Target, a PfkB family carbohydrate kinase from Methylocystis hirsuta: MADIVTLTLNPSIDTSTSVDRVAPIYKLRCGAPHRDPGGGGINVARVAIRFGADVEALCAGVTGELLRRLIDRAGIPNRIIQVSDETRESFTMFENATEHEYRFVLPGPQLHEEEWASMPRRAWRPRK

Starting binder, a 63-residue minibinder: MRFFSDGDFKMFEFDVDGQPVHLAFFRDGDRIVIVALEDPKDPFPFDDLSDEVIAEILEHILR

Computed backbone of the complex, before any changes:
Amino acid sequence: MADIVTLTLNPSIDTSTSVDRVAPIYKLRCGAPHRDPGGGGINVARVAIRFGADVEALCAGVTGELLRRLIDRAGIPNRIIQVSDETRESFTMFENATEHEYRFVLPGPQLHEEEWASMPRRAWRPRK
Amino acid sequence: MRFFSDGDFKMFEFDVDGQPVHLAFFRDGDRIVIVALEDPKDPFPFDDLSDEVIAEILEHILR
């Protein structure tokens, strides 16, 4: 029996890689990527497992097979709910020569905002 | 950390680097459903939620 179910409506695929130097104009050949699942409900599920809870993470996503594999790899029981929105992505580039980090965060799904406009807003934007 | 009700949800509000962050939960049968309430225009505060803060919330919910 799952004690806790978490719901992540806008999960992410967080990719990190490296390059010696970030430079404009040229195609940059980066190191092997590392990918992690992201999103608040996924993070809650991960921590809840450490409490010994029986947990299932529900995640909305159009491209759910990659996300599912990442969540499975993290040891989090899960179910992917197919929706019209694509899974968002983030990229982190580590520049080896300078030890600087460049973080690129892609915007969330465009259609998601239109869908949310028709829903009761207090569930997504609580009023104080 | 602030705990309150908003409609059918029970809510936690806490501060992450000056930004209010909300987690909602409710019971569905014998399960607890937790929703990370995401602003479609600004999802980043949820990404920054630390494991320590999550653990505090879960201790409150599970008691």

The site combines a target strand (I4 to L7) with a helix (G40 to F51). The binder's third strand pairs with the target through backbone hydrogen bonds from I32 and I34. The binder's helix lays I54, A55 and L58 on the hydrophobic face formed by target V44, V47, A48 and F51. Salt bridges join binder D47 to target R88, and binder D51 to target R46 and R50. Every statement about binding rests on a computed assessment of a modelled structure, and nothing is measured. All mutations are in the binder, and each trial is compared with the incumbent, the best design so far.

Trial 1 changes K to E at position 41 and L to A at position 58, and predicted binding is weaker. Binder K41 has no stable target contact, whereas L58 rests against target V47, A48 and F51. The mutant cannot be placed reliably, so lost hydrophobic contact is a likely but unconfirmed cause.

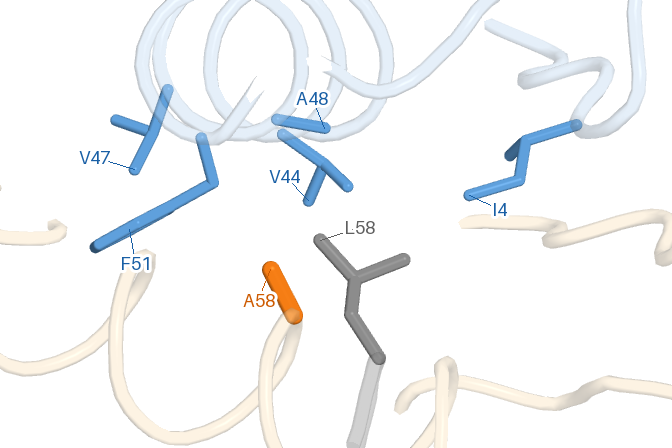
L to A at position 58, with the old side chain gray, the new one orange, and target I4, V44, V47, A48 and F51 blue. Throughout, dashed lines are the polar contacts of just the one model drawn; the discussion ignores those that don't recur across predictions.

Trial 2, A to P at position 36, is predicted to be beneficial and gives a new incumbent. Alanine touches target G40, while proline reaches both G40 and G41; binder V35 also gains target W124. Glycines leave the backbone exposed, and the compact ring may fit against it while stiffening the binder.

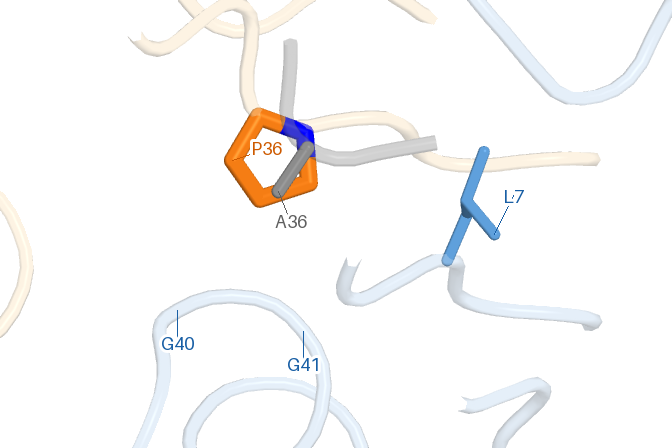
A to P at position 36, with target L7, G40 and G41.

Trial 3 combines D to G at position 47 with L to Y at position 58 and is predicted to be very harmful. Glycine cannot keep the salt bridge to target R88, and tyrosine may be too large for leucine's place among target V47, A48 and F51. No dependable pose emerges, and either mutation could be responsible.

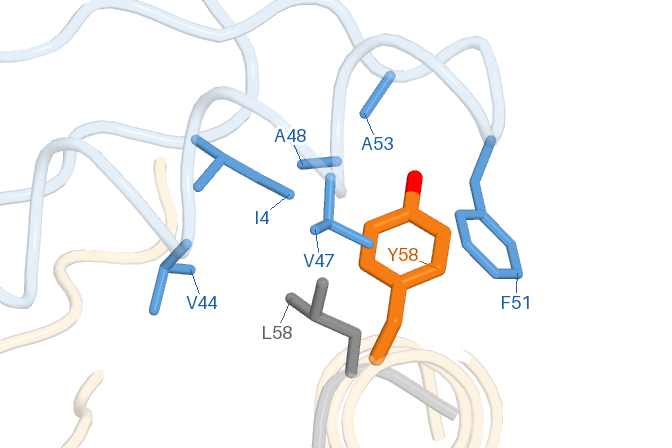
L to Y at position 58, with target V44, V47, A48 and F51.

In trial 4, I to Y at position 32 and E to L at position 38 are together predicted to be deleterious. Binder position 32 keeps its backbone hydrogen bonds to target D3 and V5, while loop position 38 trades a marginal contact with target G40 for one with W124. The binder moves, gaining a salt bridge from its D6 to target R127 but losing one from its D48 to target R103. These exchanges single out neither mutation.

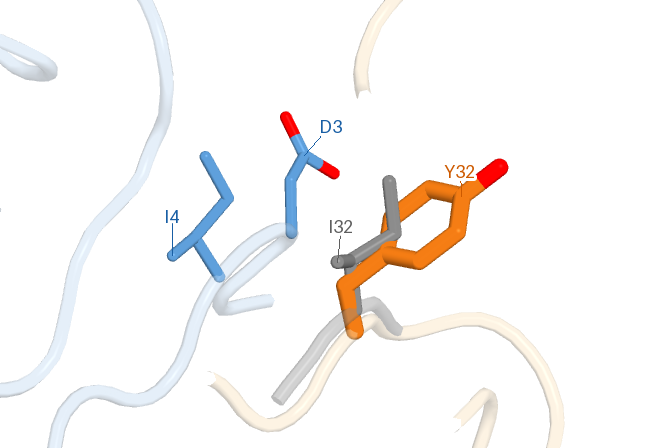
I to Y at position 32, with target D3 and I4.

Trial 5 changes F to L at position 25 and F to W at position 46; predicted binding is stronger, and both enter the incumbent. Position 25 makes no lasting target contact in either form. At loop position 46, tryptophan keeps target G40 and adds V44, which binder L58 also reaches in the adjusted pose. The larger ring plausibly covers more of the hydrophobic helix, although its effect is not isolated.

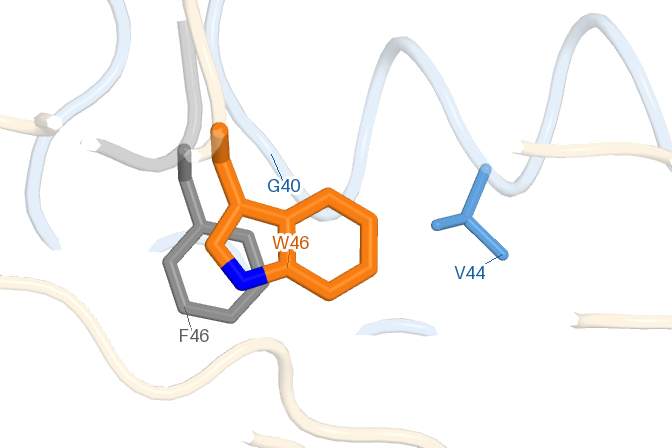
F to W at position 46, with target G40 and V44.

Trial 6, P to K at position 36 with E to L at position 38, is predicted to be neutral, so the incumbent stands. Lysine gives up target G40 and G41 and only grazes L9, while the new leucine meets target L9 and W116 as the binder shifts. A hydrophobic gain may offset the loss of proline.

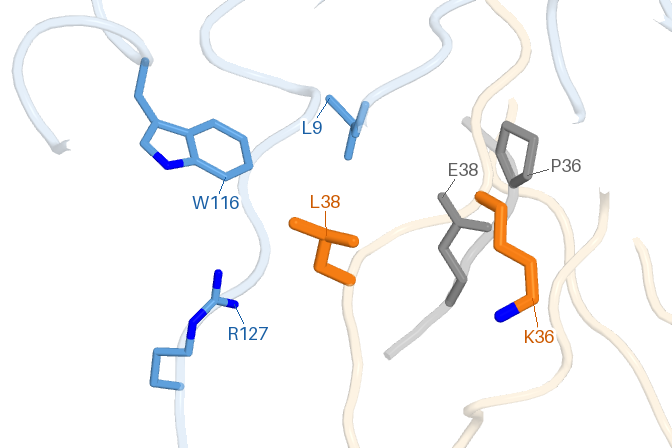
P to K at position 36 and E to L at position 38, with target L9, W116 and R127 and the old binder overlaid on the new pose.

Trial 7 introduces D to E at position 28 and V to I at position 33, leaving predicted binding about the same. Binder position 28 still has no regular target partner, and position 33 still only brushes target V5. The added carbons appear to find little to cover, and neither mutation is kept.

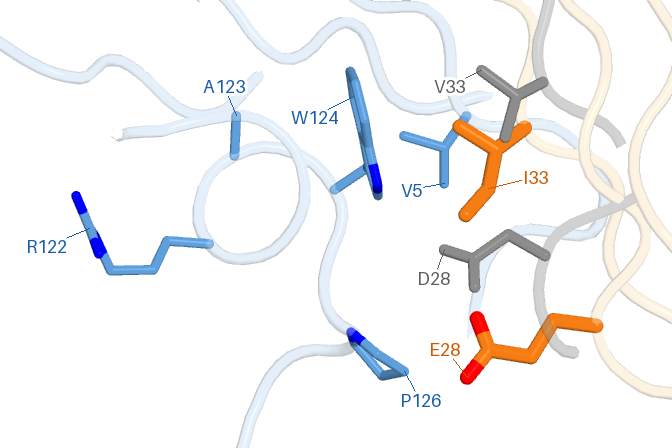
D to E at position 28 and V to I at position 33, with target V5, R122, A123, W124 and P126.

In trial 8, M to G at position 1 and I to V at position 32 are predicted to be harmless but are not carried forward. The binder's first residue stays out of steady contact. Valine preserves the hydrogen bonds to target D3 and V5, as expected for a strand-favoring residue that pairs through its backbone.

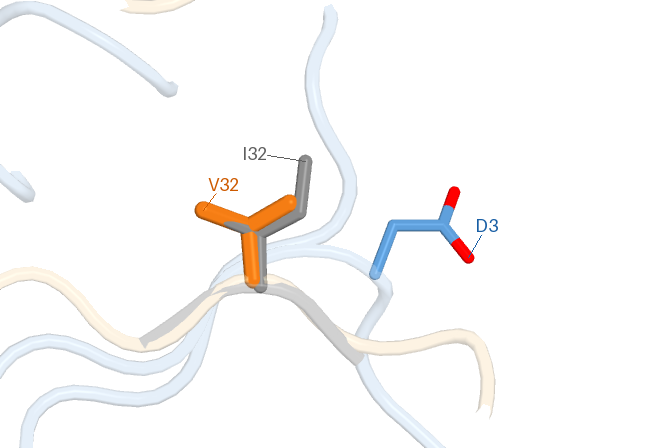
I to V at position 32, with target D3.

Trial 9 pairs D to R at position 42 with A to Y at position 55, and predicted binding hardly changes. Tyrosine extends the binder helix's contact from target F51 to V47 and R50. However, the pose moves, binder D51 loses its salt bridge to target R50, and position 42 loses faint contacts with target N10 and V105. Gains and losses may cancel, and the incumbent remains.

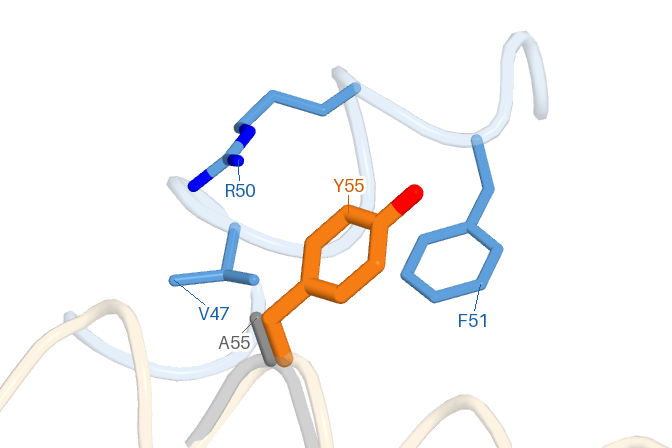
A to Y at position 55, with target V47, R50 and F51 and the old binder overlaid on the new pose.

Trial 10, R to K at position 2 with R to V at position 31, is predicted to be neutral and is not retained. Binder R2 lies near target K128, and binder R31 near target R79; both like-charge pairings disappear. Valine keeps target V5 but loses M1 and A2, so reduced repulsion may be balanced by reduced contact.

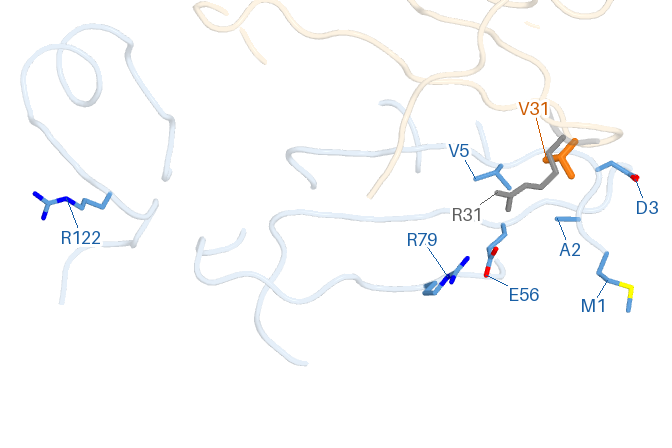
R to V at position 31, with target M1, A2, V5 and R79.

Trial 11 changes M to G at position 1 and E to R at position 59, a pair predicted to be harmless. Position 1 again has no settled partner. Arginine lies against target F51 as glutamate does, suggesting that this contact depends little on charge. The incumbent is unchanged.

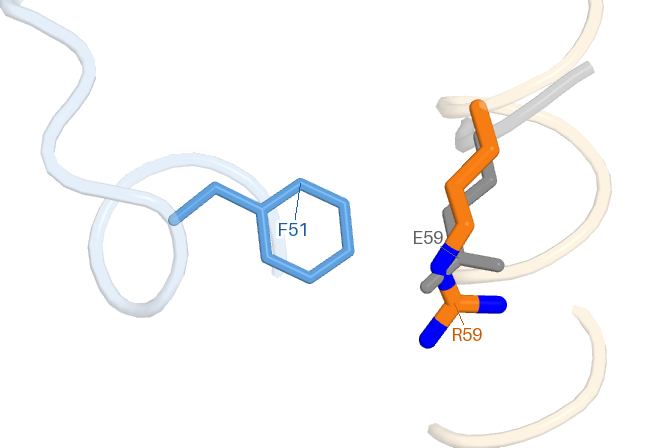
E to R at position 59, with target F51.

With R to M at position 31 and P to A at position 36, trial 12 gives weaker predicted binding. Methionine retains target V5 but not M1 or A2, and alanine loses target G41. Trials 2 and 10 together point to the removal of proline as the likelier cause.

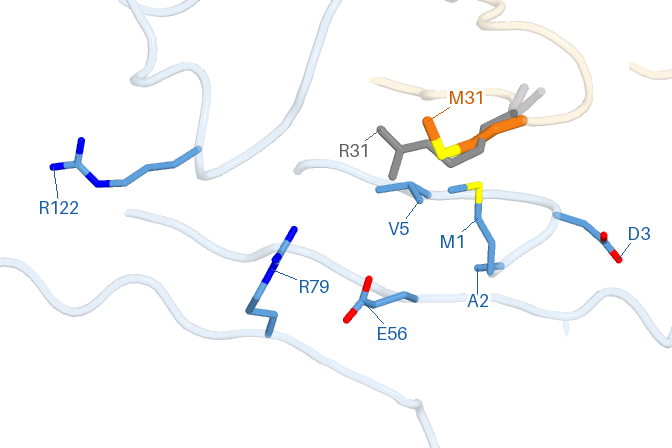
R to M at position 31, with target M1, A2, V5 and R79.

Trial 13, D to E at position 6 with V to Y at position 35, is predicted to be helpful, and both mutations join the incumbent. Position 6 has no consistent target contact before or after. On the pairing strand, tyrosine holds target L7 and adds L9. The binder also resettles, bringing its F9 against target R122 and its F26 against target P120. Aromatic coverage of the two leucines is a reasonable explanation, though the mutations are not tested separately.

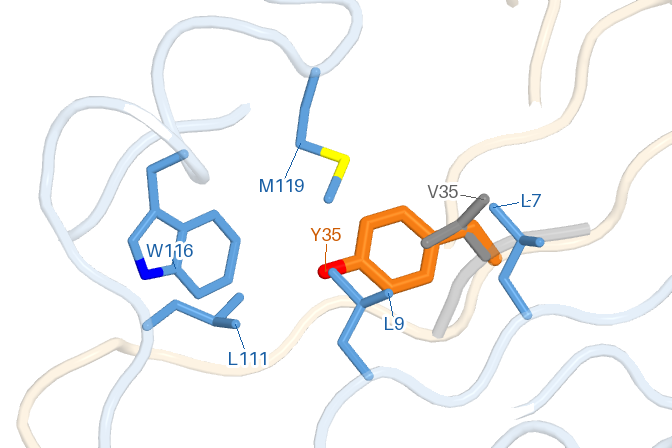
V to Y at position 35, with target L7, L9, L111, W116 and M119 and the old binder overlaid on the new pose.

In trial 14, F to D at position 44 is predicted to be neutral. This binder loop residue gives up target R88 and V105 and merely skims G40. In the altered pose, binder E38 forms hydrogen bonds to the backbone of target L9 and N10, which may compensate. The incumbent keeps phenylalanine.

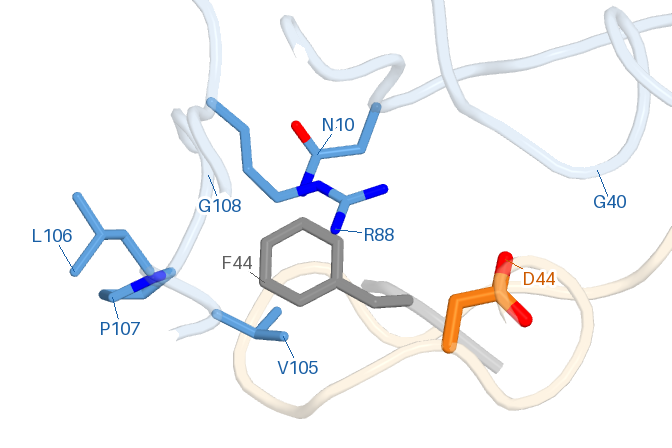
F to D at position 44, with target N10, G40, R88 and V105.

Trial 15, K to D at position 41, leaves predicted binding essentially unchanged and is not adopted. Neither residue engages the target steadily from this loop, which probably explains why reversing the charge matters so little.

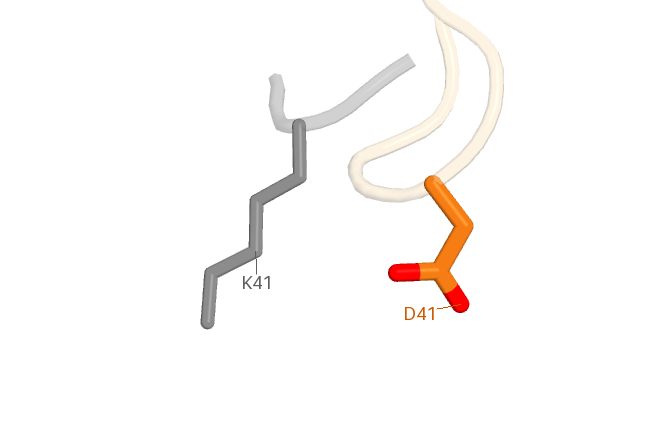
K to D at position 41, with the old binder overlaid on the new pose and no target residue near enough to draw.

Trial 16 changes P to I at position 36 and F to M at position 44, and predicted binding is much weaker. Isoleucine still touches target G40 and G41, while methionine keeps target V105 but loses R88. The binder shifts, separating its F9, F26 and R31 from target R122, P120 and A2, respectively. Since position 44 tolerates aspartate, suspicion falls on isoleucine, whose branching near the backbone may seat it poorly. Touching the glycines is evidently not sufficient.

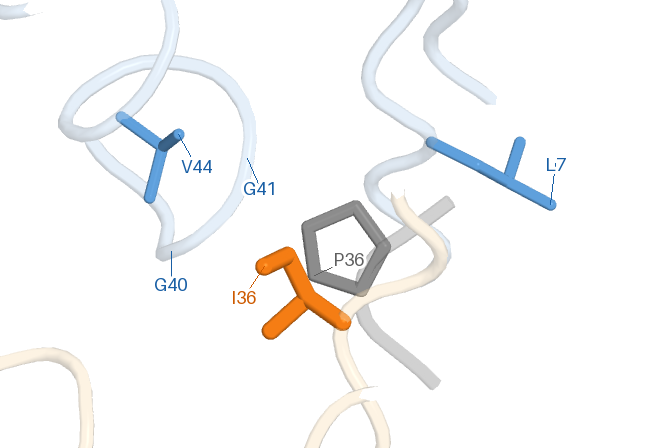
P to I at position 36, with target L7, G40, G41 and V44.

Trial 17, H to R at position 22, is predicted to be harmless. This position on the binder's second strand has no persistent target contact with either side chain, and the incumbent stays.

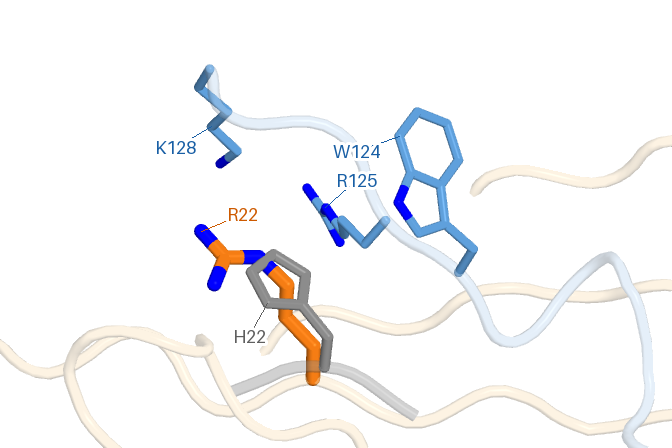
H to R at position 22, with target W124, R125 and K128.

In trial 18, F to W at position 9 is predicted to be deleterious. Phenylalanine on the binder's first strand lies against target R122, and tryptophan loses that contact. As the pose changes, binder F26 leaves target P120 and binder R31 loses a salt bridge to target E56. The larger ring may not fit the arrangement that supports these contacts.

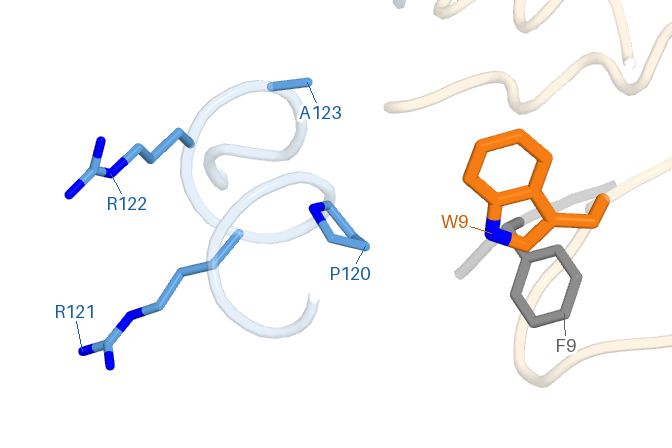
F to W at position 9, with target P120, R121, R122 and A123.

The best design overall is the incumbent from trial 13: MRFFSEGDFKMFEFDVDGQPVHLALFRDGDRIVIYPLEDPKDPFPWDDLSDEVIAEILEHILR

It carries D to E at position 6, F to L at position 25, V to Y at position 35, A to P at position 36 and F to W at position 46. Its predicted binding is much stronger than that of the starting binder, and its interface is modelled with confidence.

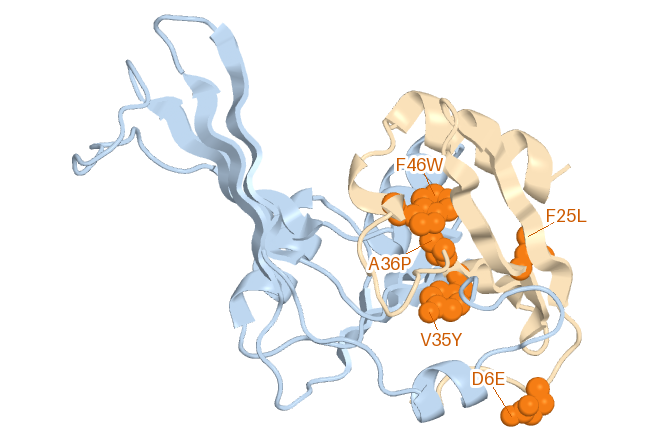
The final complex, with the target pale blue, the binder pale orange and the side chains that differ from the start as orange spheres.

The predictions favor a binder that pairs with the target's strand and covers the neighboring helix. Binder positions 32 and 34 supply the backbone hydrogen bonds, with isoleucine at both or valine at 32. Binder I54 and L58 provide aliphatic coverage of the target helix, while acidic D47 and D51 meet target R88, R46 and R50. Proline at position 36, against the target's glycines, is the only gain shown by a single mutation. Large aromatics at position 35, over target L7 and L9, and at position 46, over target G40 and V44, also appear favored, although each arrives with a second mutation.

The predictions argue against tryptophan at binder position 9, where phenylalanine is preferred. On the less direct evidence of paired mutations, they also disfavor alanine or tyrosine at 58, glycine at 47, tyrosine at 32 and isoleucine at 36. The mutations tried at positions 1, 22 and 28, and aspartate at 41, lack steady target contacts and offer no predicted gain.